# Substitutions in a nanobody against acylphosphatase

The target was acylphosphatase from Anaerosacchariphilus polymeriproducens.

Target sequence: MFWGKFKDFLLIGKSETINLPIFSETKIIRKSISFEGQVQNVGFRMETKLLAEKLGLTGKAINLYDGTVFVELQGTQEKIDFLITCLYQVRRIEITNYTINDLPLVEDEVSFIIR

Starting nanobody: DVQLVESGGGLVQPGGSLRLSCAASGRTDRILTMGWFRQAPGKEREFVVAINVLSGTDDAVSLEGRFTISRDNAKNTVYLQINSLRPEDTAVYYCASSTFILSGSSVREERFDYWGQGTLVTVSS

In silico complex, binder last:
């Protein structure tokens, strides 16, 4: 019934799963996102790092003193969108607002770090 | 467990305007993308316009600029404003939602989880 494709599952958070979509985009972009809500002390940065590693995204996640989490992500739009989709589904995370901006690419970035 | 109900379709004159509504109910907290599609007689359903939670505004405009999706989060409703109506805009218009953030080439009908029943727009000749 599937046309030459099958879906895998990702485990997100401790108990959630989500079907992997088919990714076809190749253009690399970089975004920053500042997330507001219940986003600190709920495993947000670690979940973002784990998802980024599974999806091959690079960047960073940083808790800011104003209670937000600042994230930079580099990869395809599809994978960035999917990572953020996953964060919305982690039950202990509550994103109530965000600010997103385009950034220039960072060359030679090979990992996702948290601070 | 999302229900979508479109309304606002009808008969309009060429060059006119029409505003469609799509009311969402149920697990609306899971909706990350809303979109409009349409299907003309004898044609495949085609994408019109979409908006997701990462949009910097409460509206988005289609490629040619004649279609604008807008959202009212307080009412769990999205709208489709159709301007400069042409006879080829005659179609059943469908509202659809996804639990995924979708943009660009990812906005394909198979990525949408829930669909309304459709509302008919007829542009007289």
């Amino acid at each position: 019934m599937f046309w030459g494709k099958f879906k895998d599952f990702l485990l997100i958070g401790k108990s959630e799963t989500i079907n992997l979509p088919i990714f076809s985009e190749t253009k690399i972009i970089r975004k920053s996102i500042s997330f507001e809500g219940q986003v600190q002390n709920v495993g947000f940065r670690m979940e973002t790092k784990l998802l980024a590693e599974k999806l091959g995204l690079t960047g960073k996640a940083i808790n800011l003193y104003d209670g937000t989490v600042f994230v930079e992500l580099q990869g395809t739009q599809e994978k960035i969108d999917f990572l953020i989709t996953c964060l919305y589904q982690v039950r202990r995370i509550e994103i109530t607002n965000y600010t997103i901006n385009d950034l220039p690419l960072v060359e030679d970035e090979v990992s996702f770090i948290i601070r | 467990d999302v229900q979508l109900v479109e309304s606002g379709g009808g008969l309009v004159q060429p060059g006119g305007s029409l505003r469609l509504s799509c009311a969402a109910s149920g697990r609306t907290d899971r909706i990350l993308t809303m979109g409009w599609f349409r299907q003309a007689p004898g044609k495949e359903r085609e994408f019109v316009v979409a908006i997701n939670v990462l949009s910097g505004t409460d509206d988005a405009v289609s490629l040619e600029g004649r279609f604008t999706i807008s959202r009212d989060n307080a009412k769990n409703t999205v709208y489709l404003q159709i301007n400069s109506l042409r006879p080829e805009d005659t179609a059943v218009y469908y509202c659809a939602s996804s639990t995924f953030i979708l943009s660009g080439s990812s906005v394909r009908e198979e990525r949408f989880d829930y669909w309304g029943q459709g509302t008919l727009v007829t542009v007289s000749s």

All structures and binding changes were computed, not measured, and reflected how a prediction model judged each variant's interface.

## Round 1: F100S, S105R and S106F

The first substitutions were F100S, S105R and S106F, all in the binder's CDR3 (numbered sequentially along the chain). F100 had rested against the target's I18, P21, F82 and T85, while S105 and S106 had hydrogen-bonded to target E25 and E78, respectively.

The variant scored far below the starting design, which remained the incumbent. It could not be placed reliably on the target. Stripping an aromatic ring from a largely hydrophobic patch was a plausible cause, although two serines had also become bulky residues.

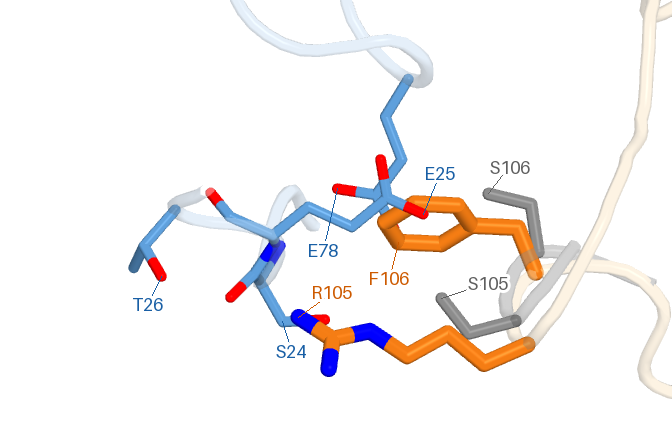
S106F and S105R near target S24, E25, T26 and E78, with old side chains in gray, new ones in orange and target residues in blue. Throughout, dashed lines are the polar contacts of just the one model drawn; the description keeps to bonds found in a majority of the models.

## Round 2: L32D and T99I

L32D replaced a CDR1 leucine that lay against target T85 and Y88. T99I changed a CDR3 threonine that grazed target T85 and Q89.

Together they were expected to reduce affinity sharply. No dependable binding mode emerged, perhaps because a carboxylate is costly to bury where a leucine once covered a helix.

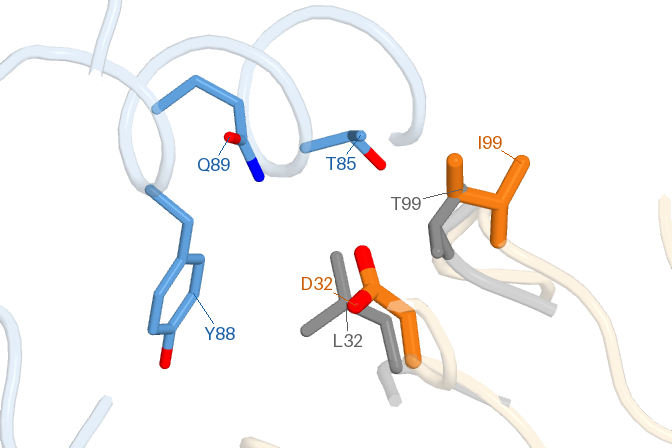
L32D and T99I beside target T85, Y88 and Q89.

## Round 3: V53I and R111Y

Next came V53I in CDR2 and R111Y in CDR3. The valine had contacted target Y88 and made a backbone hydrogen bond to target Y98. The arginine had bonded to the backbone of target I22.

This pair ranked lower than the incumbent. Both positions kept their contacts, with I53 adding packing against target Y98 and Y111 against target P21. However, binder L54 and S55 lost their backbone bonds to Y98, and binder I101 left Y88. Those losses may have outweighed the extra packing.

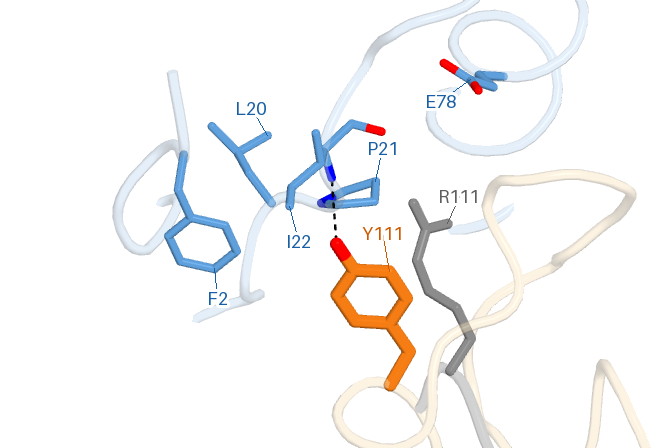
R111Y with target F2, L20, P21, I22 and E78.

## Round 4: S55N and L102I

S55N altered a CDR2 serine whose backbone bonded to target Y98, and L102I reshaped a CDR3 side chain that only brushed target D81.

The variant ranked far higher and became the incumbent. Oddly, N55 held no lasting contact, and I102 still only brushed D81. The nanobody had shifted: its N52 now hydrogen-bonded to target Y98, and its L54 traded target I84 for Y88 and I95. Binder L32 left target T85, and V53 lost its backbone bond. The gain may have come from this reseating, but neither substitution could be credited alone.

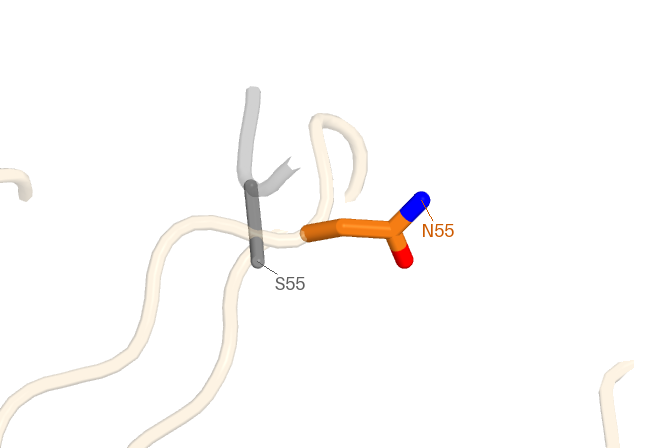
S55N, with no target residue near enough to be drawn.

## Round 5: L32V and S106N

On the new incumbent, L32V shortened the leucine touching target Y88, and S106N changed a serine at the fringe of target E25.

These substitutions were predicted to be harmless but no improvement, so the incumbent stayed. V32 only skimmed target W3 and Q89, and N106 found no steady partner. As the pose moved, binder I101 exchanged target Y88 for D81, binder R111 gained target E78, and binder S103 lost its bond to target Q77. Gains and losses apparently cancelled.

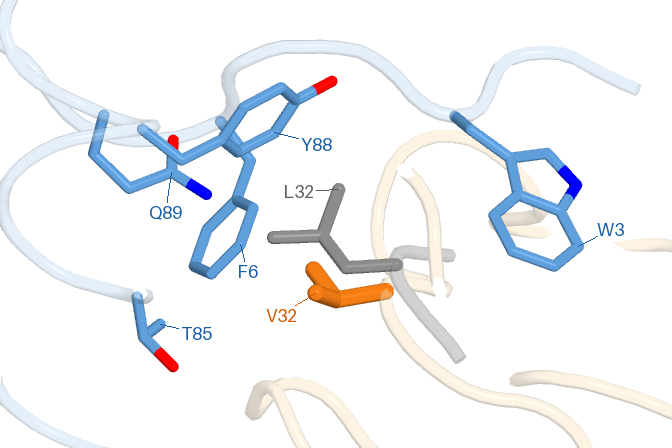
L32V among target W3, F6, T85, Y88 and Q89.

## Round 6: L32Q and S103Y

L32Q put an amide in place of the leucine on target Y88. S103Y enlarged a CDR3 serine that hydrogen-bonded to target Q77 and D81.

The result fell far below the incumbent in score, with no convincing complex. A tyrosine probably could not fit where the small hydroxyl had bonded, and polarity at binder position 32 was again a suspect.

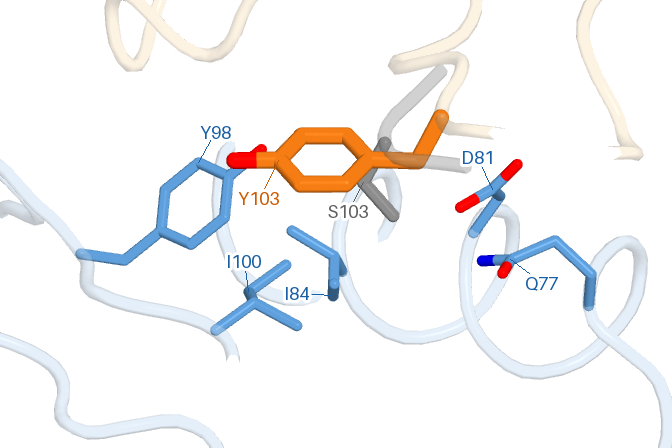
S103Y near target Q77, D81, I84, Y98 and I100.

## Round 7: V53T, I102Y and R111L

This round combined V53T, I102Y and R111L. V53 had leaned on target Y88, I102 had lightly touched target D81, and R111 had formed a salt bridge with that aspartate.

The trio was predicted to be very harmful, and its placement was uncertain. A hydroxyl at a hydrophobic contact, a bulky new ring or the missing positive charge could each have contributed.

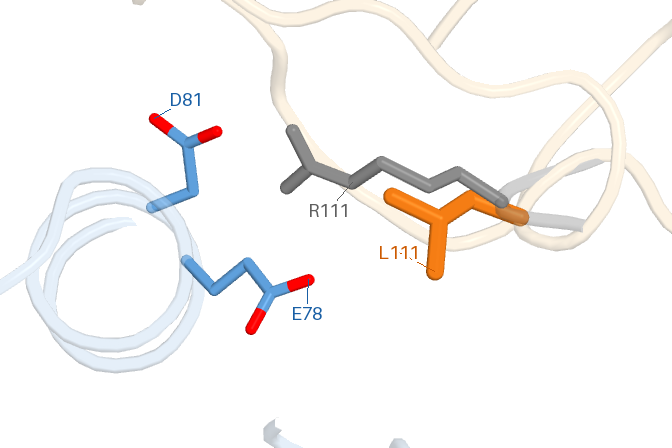
R111L beside target E78 and D81.

## Round 8: L54F and G56A

In CDR2, L54F enlarged a leucine nestled against target Y88, I95 and Y98, while G56A added a methyl group at a marginal contact with Y98.

Affinity was expected to stay about the same, and neither substitution was kept. F54 retained the leucine's partners and added target T96, while A56 remained marginal. In the shifted pose, binder I101 gained target Y98 and binder F100 lost target T85. Extra bulk here seemed to buy nothing overall.

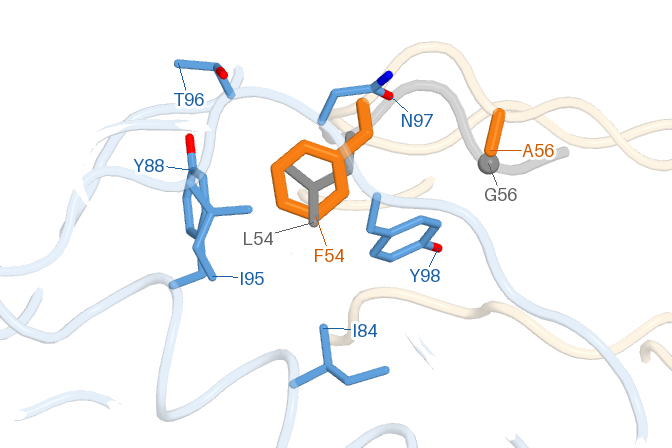
L54F and G56A with target I84, Y88 and I95 through Y98.

## Round 9: V53I, L54G and R111H

V53I extended the valine on target Y88, L54G removed the side chain touching target Y88, I95 and Y98, and R111H replaced the arginine paired with target D81.

This variant scored above the incumbent and took its place. I53 stayed on Y88, G54 scarcely reached Y98, and H111 settled against target W3. With the pose shifted, binder N55 hydrogen-bonded to target N97 and paired backbone to backbone with Y98. Binder L32 regained target T85, although binder N52 lost its bond and I101 gave up some packing.

Glycine's flexibility may have let CDR2 lie along the target's strand, though no variant isolated it. V53I had also been in the lower-ranked pair of round 3, so the accompanying substitutions evidently mattered.

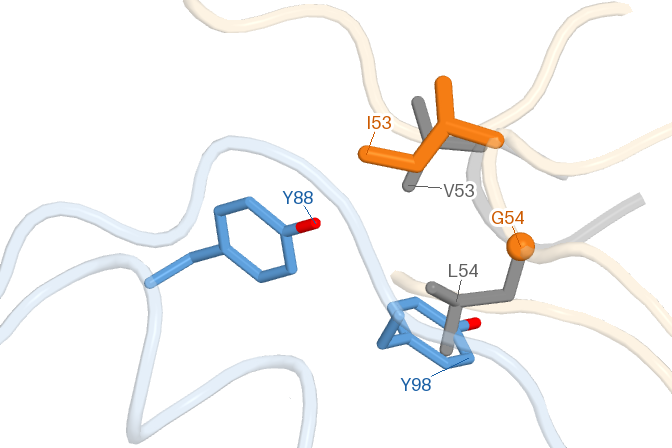
L54G and V53I beside target Y88 and Y98.

## Round 10: N52T, T57L and S105R

N52T and T57L in CDR2 were joined by S105R in CDR3. N52 had grazed target Y98, T57 had bonded to the backbone of target I100 through both hydroxyl and backbone, and the backbone of S105 had bonded to target E25.

The combination ranked far lower. T52 remained peripheral, L57 and R105 had no stable contacts, and binder N55 lost bonds to target N97, Y98 and I100. Removing the hydroxyl at position 57 may have loosened the whole strand pairing.

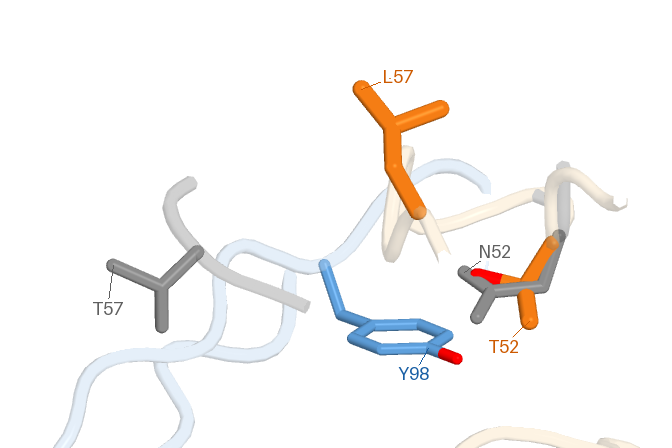
T57L and N52T with target Y98.

## Round 11: N55E, F100M and S103P

N55E replaced the asparagine bonded to target N97, Y98 and I100. F100M removed the binder's ring from target W3, F82 and T85, and S103P replaced the serine bonded to target Q77 and D81.

A large reduction in affinity was expected, and no trustworthy pose was found. Proline lacks both serine's hydroxyl and its backbone hydrogen-bond donor, but with three well-connected residues changed, the blame could not be assigned.

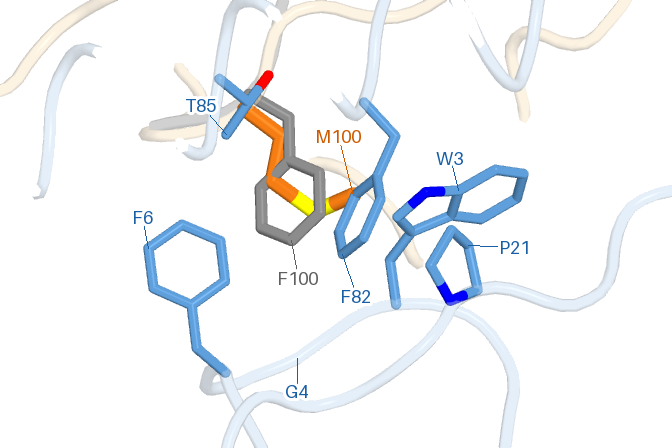
F100M among target W3, G4, F6, P21, F82 and T85.

## Round 12: I53M, G56D and T57S

I53M, G56D and T57S all fell in CDR2. I53 had pressed on target Y88, G56 had skirted target T99, I100 and N101, and T57 had held the backbone of target I100.

The variant scored far below the incumbent. M53 lost Y88, and S57 kept only its side-chain bond. D56 engaged target N97 and the backbone of Y98, while binder N55 lost its N97 bond and its backbone pairing. The loop appeared to have slipped along the strand into a poorer register.

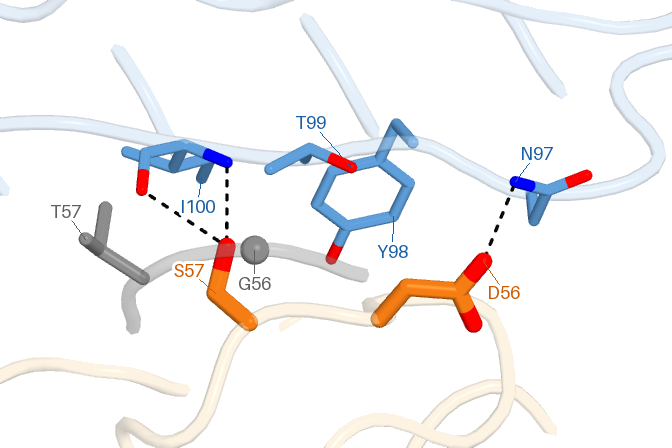
T57S and G56D along target N97, Y98, T99 and I100.

## Round 13: R30N and G104E

R30N changed a CDR1 arginine in faint contact with target Q89. G104E added an acid in CDR3, where glycine had sat just within reach of target E25, Q77 and D81.

The pair was predicted to be harmful. Neither new residue held a contact. The bond to target E25 passed from binder S105 to S106, binder S103 gained packing on Q77, and binder D58 moved away from the like-charged target D102. These changes did not clearly explain the drop, though repulsion between E104 and the target's nearby acids was possible.

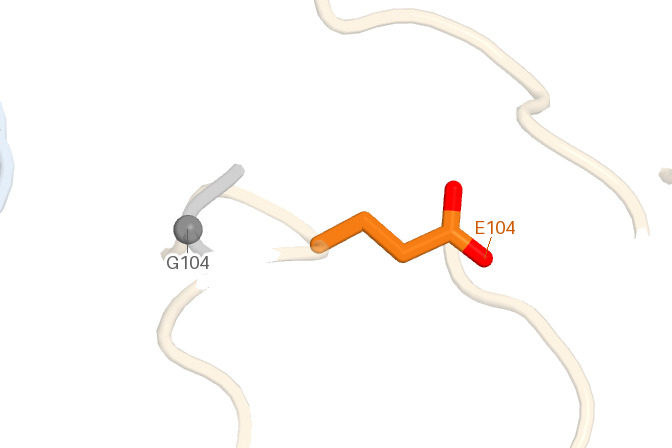
G104E, with no target residue close enough to show.

## Round 14: N52S and N55S

N52S and N55S shortened two CDR2 asparagines. The first had barely met target Y98, whereas the second had bonded to target N97, Y98 and I100.

This design ranked far lower. S52 stayed marginal, and S55 merely rested on Y98. Binder I53 left target Y88, T57 lost its backbone pairing, and D58 lost a salt bridge to target K31. Asparagine at position 55 probably helped organize the loop, consistent with round 4, although it was never changed alone.

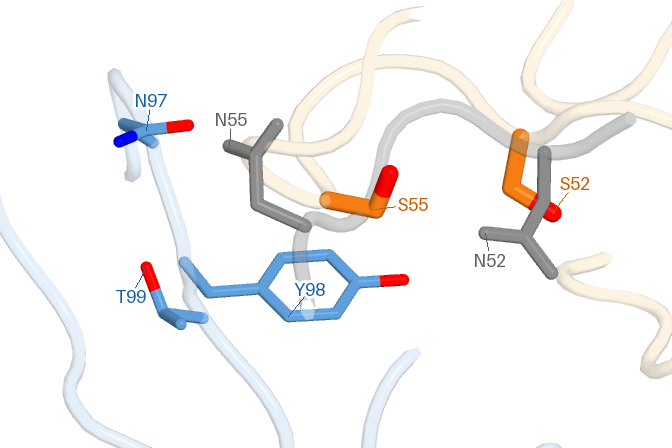
N55S and N52S near target N97, Y98 and T99.

## Round 15: L32I and D58W

L32I moved the branch point of the side chain on target T85 and Y88. D58W replaced the CDR2 aspartate that paired with target K31 while lying near target D102.

The substitutions were expected to reduce affinity greatly, and the complex could not be modelled with confidence. Any relief from repulsion was presumably outweighed by the lost salt bridge, the bulk of tryptophan or a poorer fit at position 32.

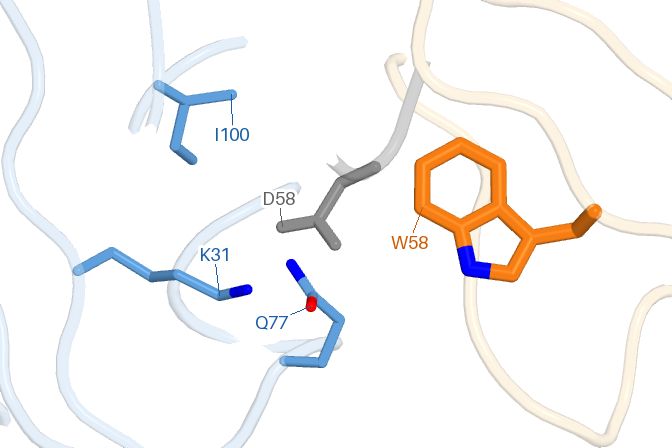
D58W beside target K31, Q77 and I100.

## Round 16: G54V and I101S

G54V placed a branched side chain where glycine had grazed target Y98. I101S replaced a CDR3 isoleucine that lay against target D81, I84 and Y98, its backbone bonded to target T85.

Both together scored far below the incumbent, with no reliable pose. Serine likely left a hydrophobic surface uncovered, and valine may have restricted a bend that CDR2 needed.

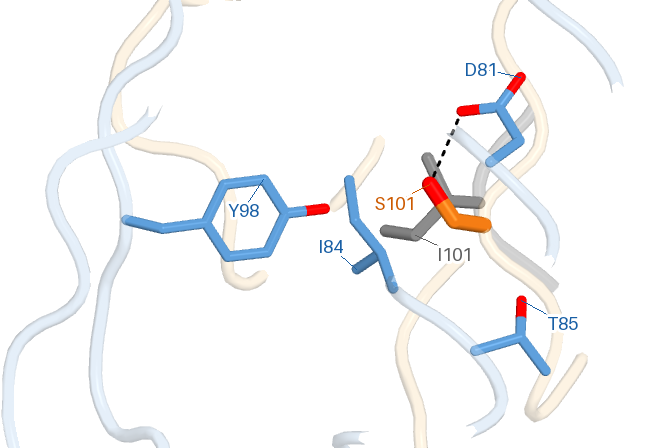
I101S with target D81, I84, T85 and Y98.

## The design with V53I, L54G, S55N, L102I and R111H

The best design was the incumbent from round 9, which also carried the substitutions from round 4. It ranked far higher than the start, and its interface was predicted with confidence.

Final sequence: DVQLVESGGGLVQPGGSLRLSCAASGRTDRILTMGWFRQAPGKEREFVVAINIGNGTDDAVSLEGRFTISRDNAKNTVYLQINSLRPEDTAVYYCASSTFIISGSSVREEHFDYWGQGTLVTVSS

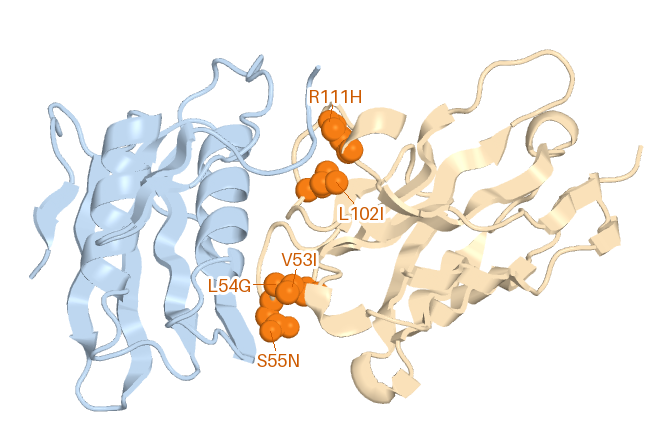
The final complex, with the target in pale blue, the binder in pale orange and side chains that differ from the start as orange spheres.

## What this target wanted from a binder

The predictions favored hydrophobic cover over the target's helix: binder L32 and I53 at target Y88, aromatic F100 at target F82 and T85, and I101 between target I84 and Y98. Binder F100 and H111 also met target W3. At the polar end of that helix, they favored a small donor, binder S103, bonded to target Q77 and D81, with S105 reaching target E25 nearby.

Along the target's strand from N97 to I100, they favored backbone pairing through binder N55 and T57, whose short polar side chains added hydrogen bonds. A flexible G54 preceded this stretch, and an acidic D58 followed it, opposite target K31.

Because substitutions always came in groups, the warnings remained inferences. The predictions disfavored designs with polar residues at binder positions 32 or 101, no ring at 100, tyrosine or proline at 103, acids at 56 or 104, or replacements for N55, T57 and D58. New contacts did not compensate when the existing strand pairing came apart.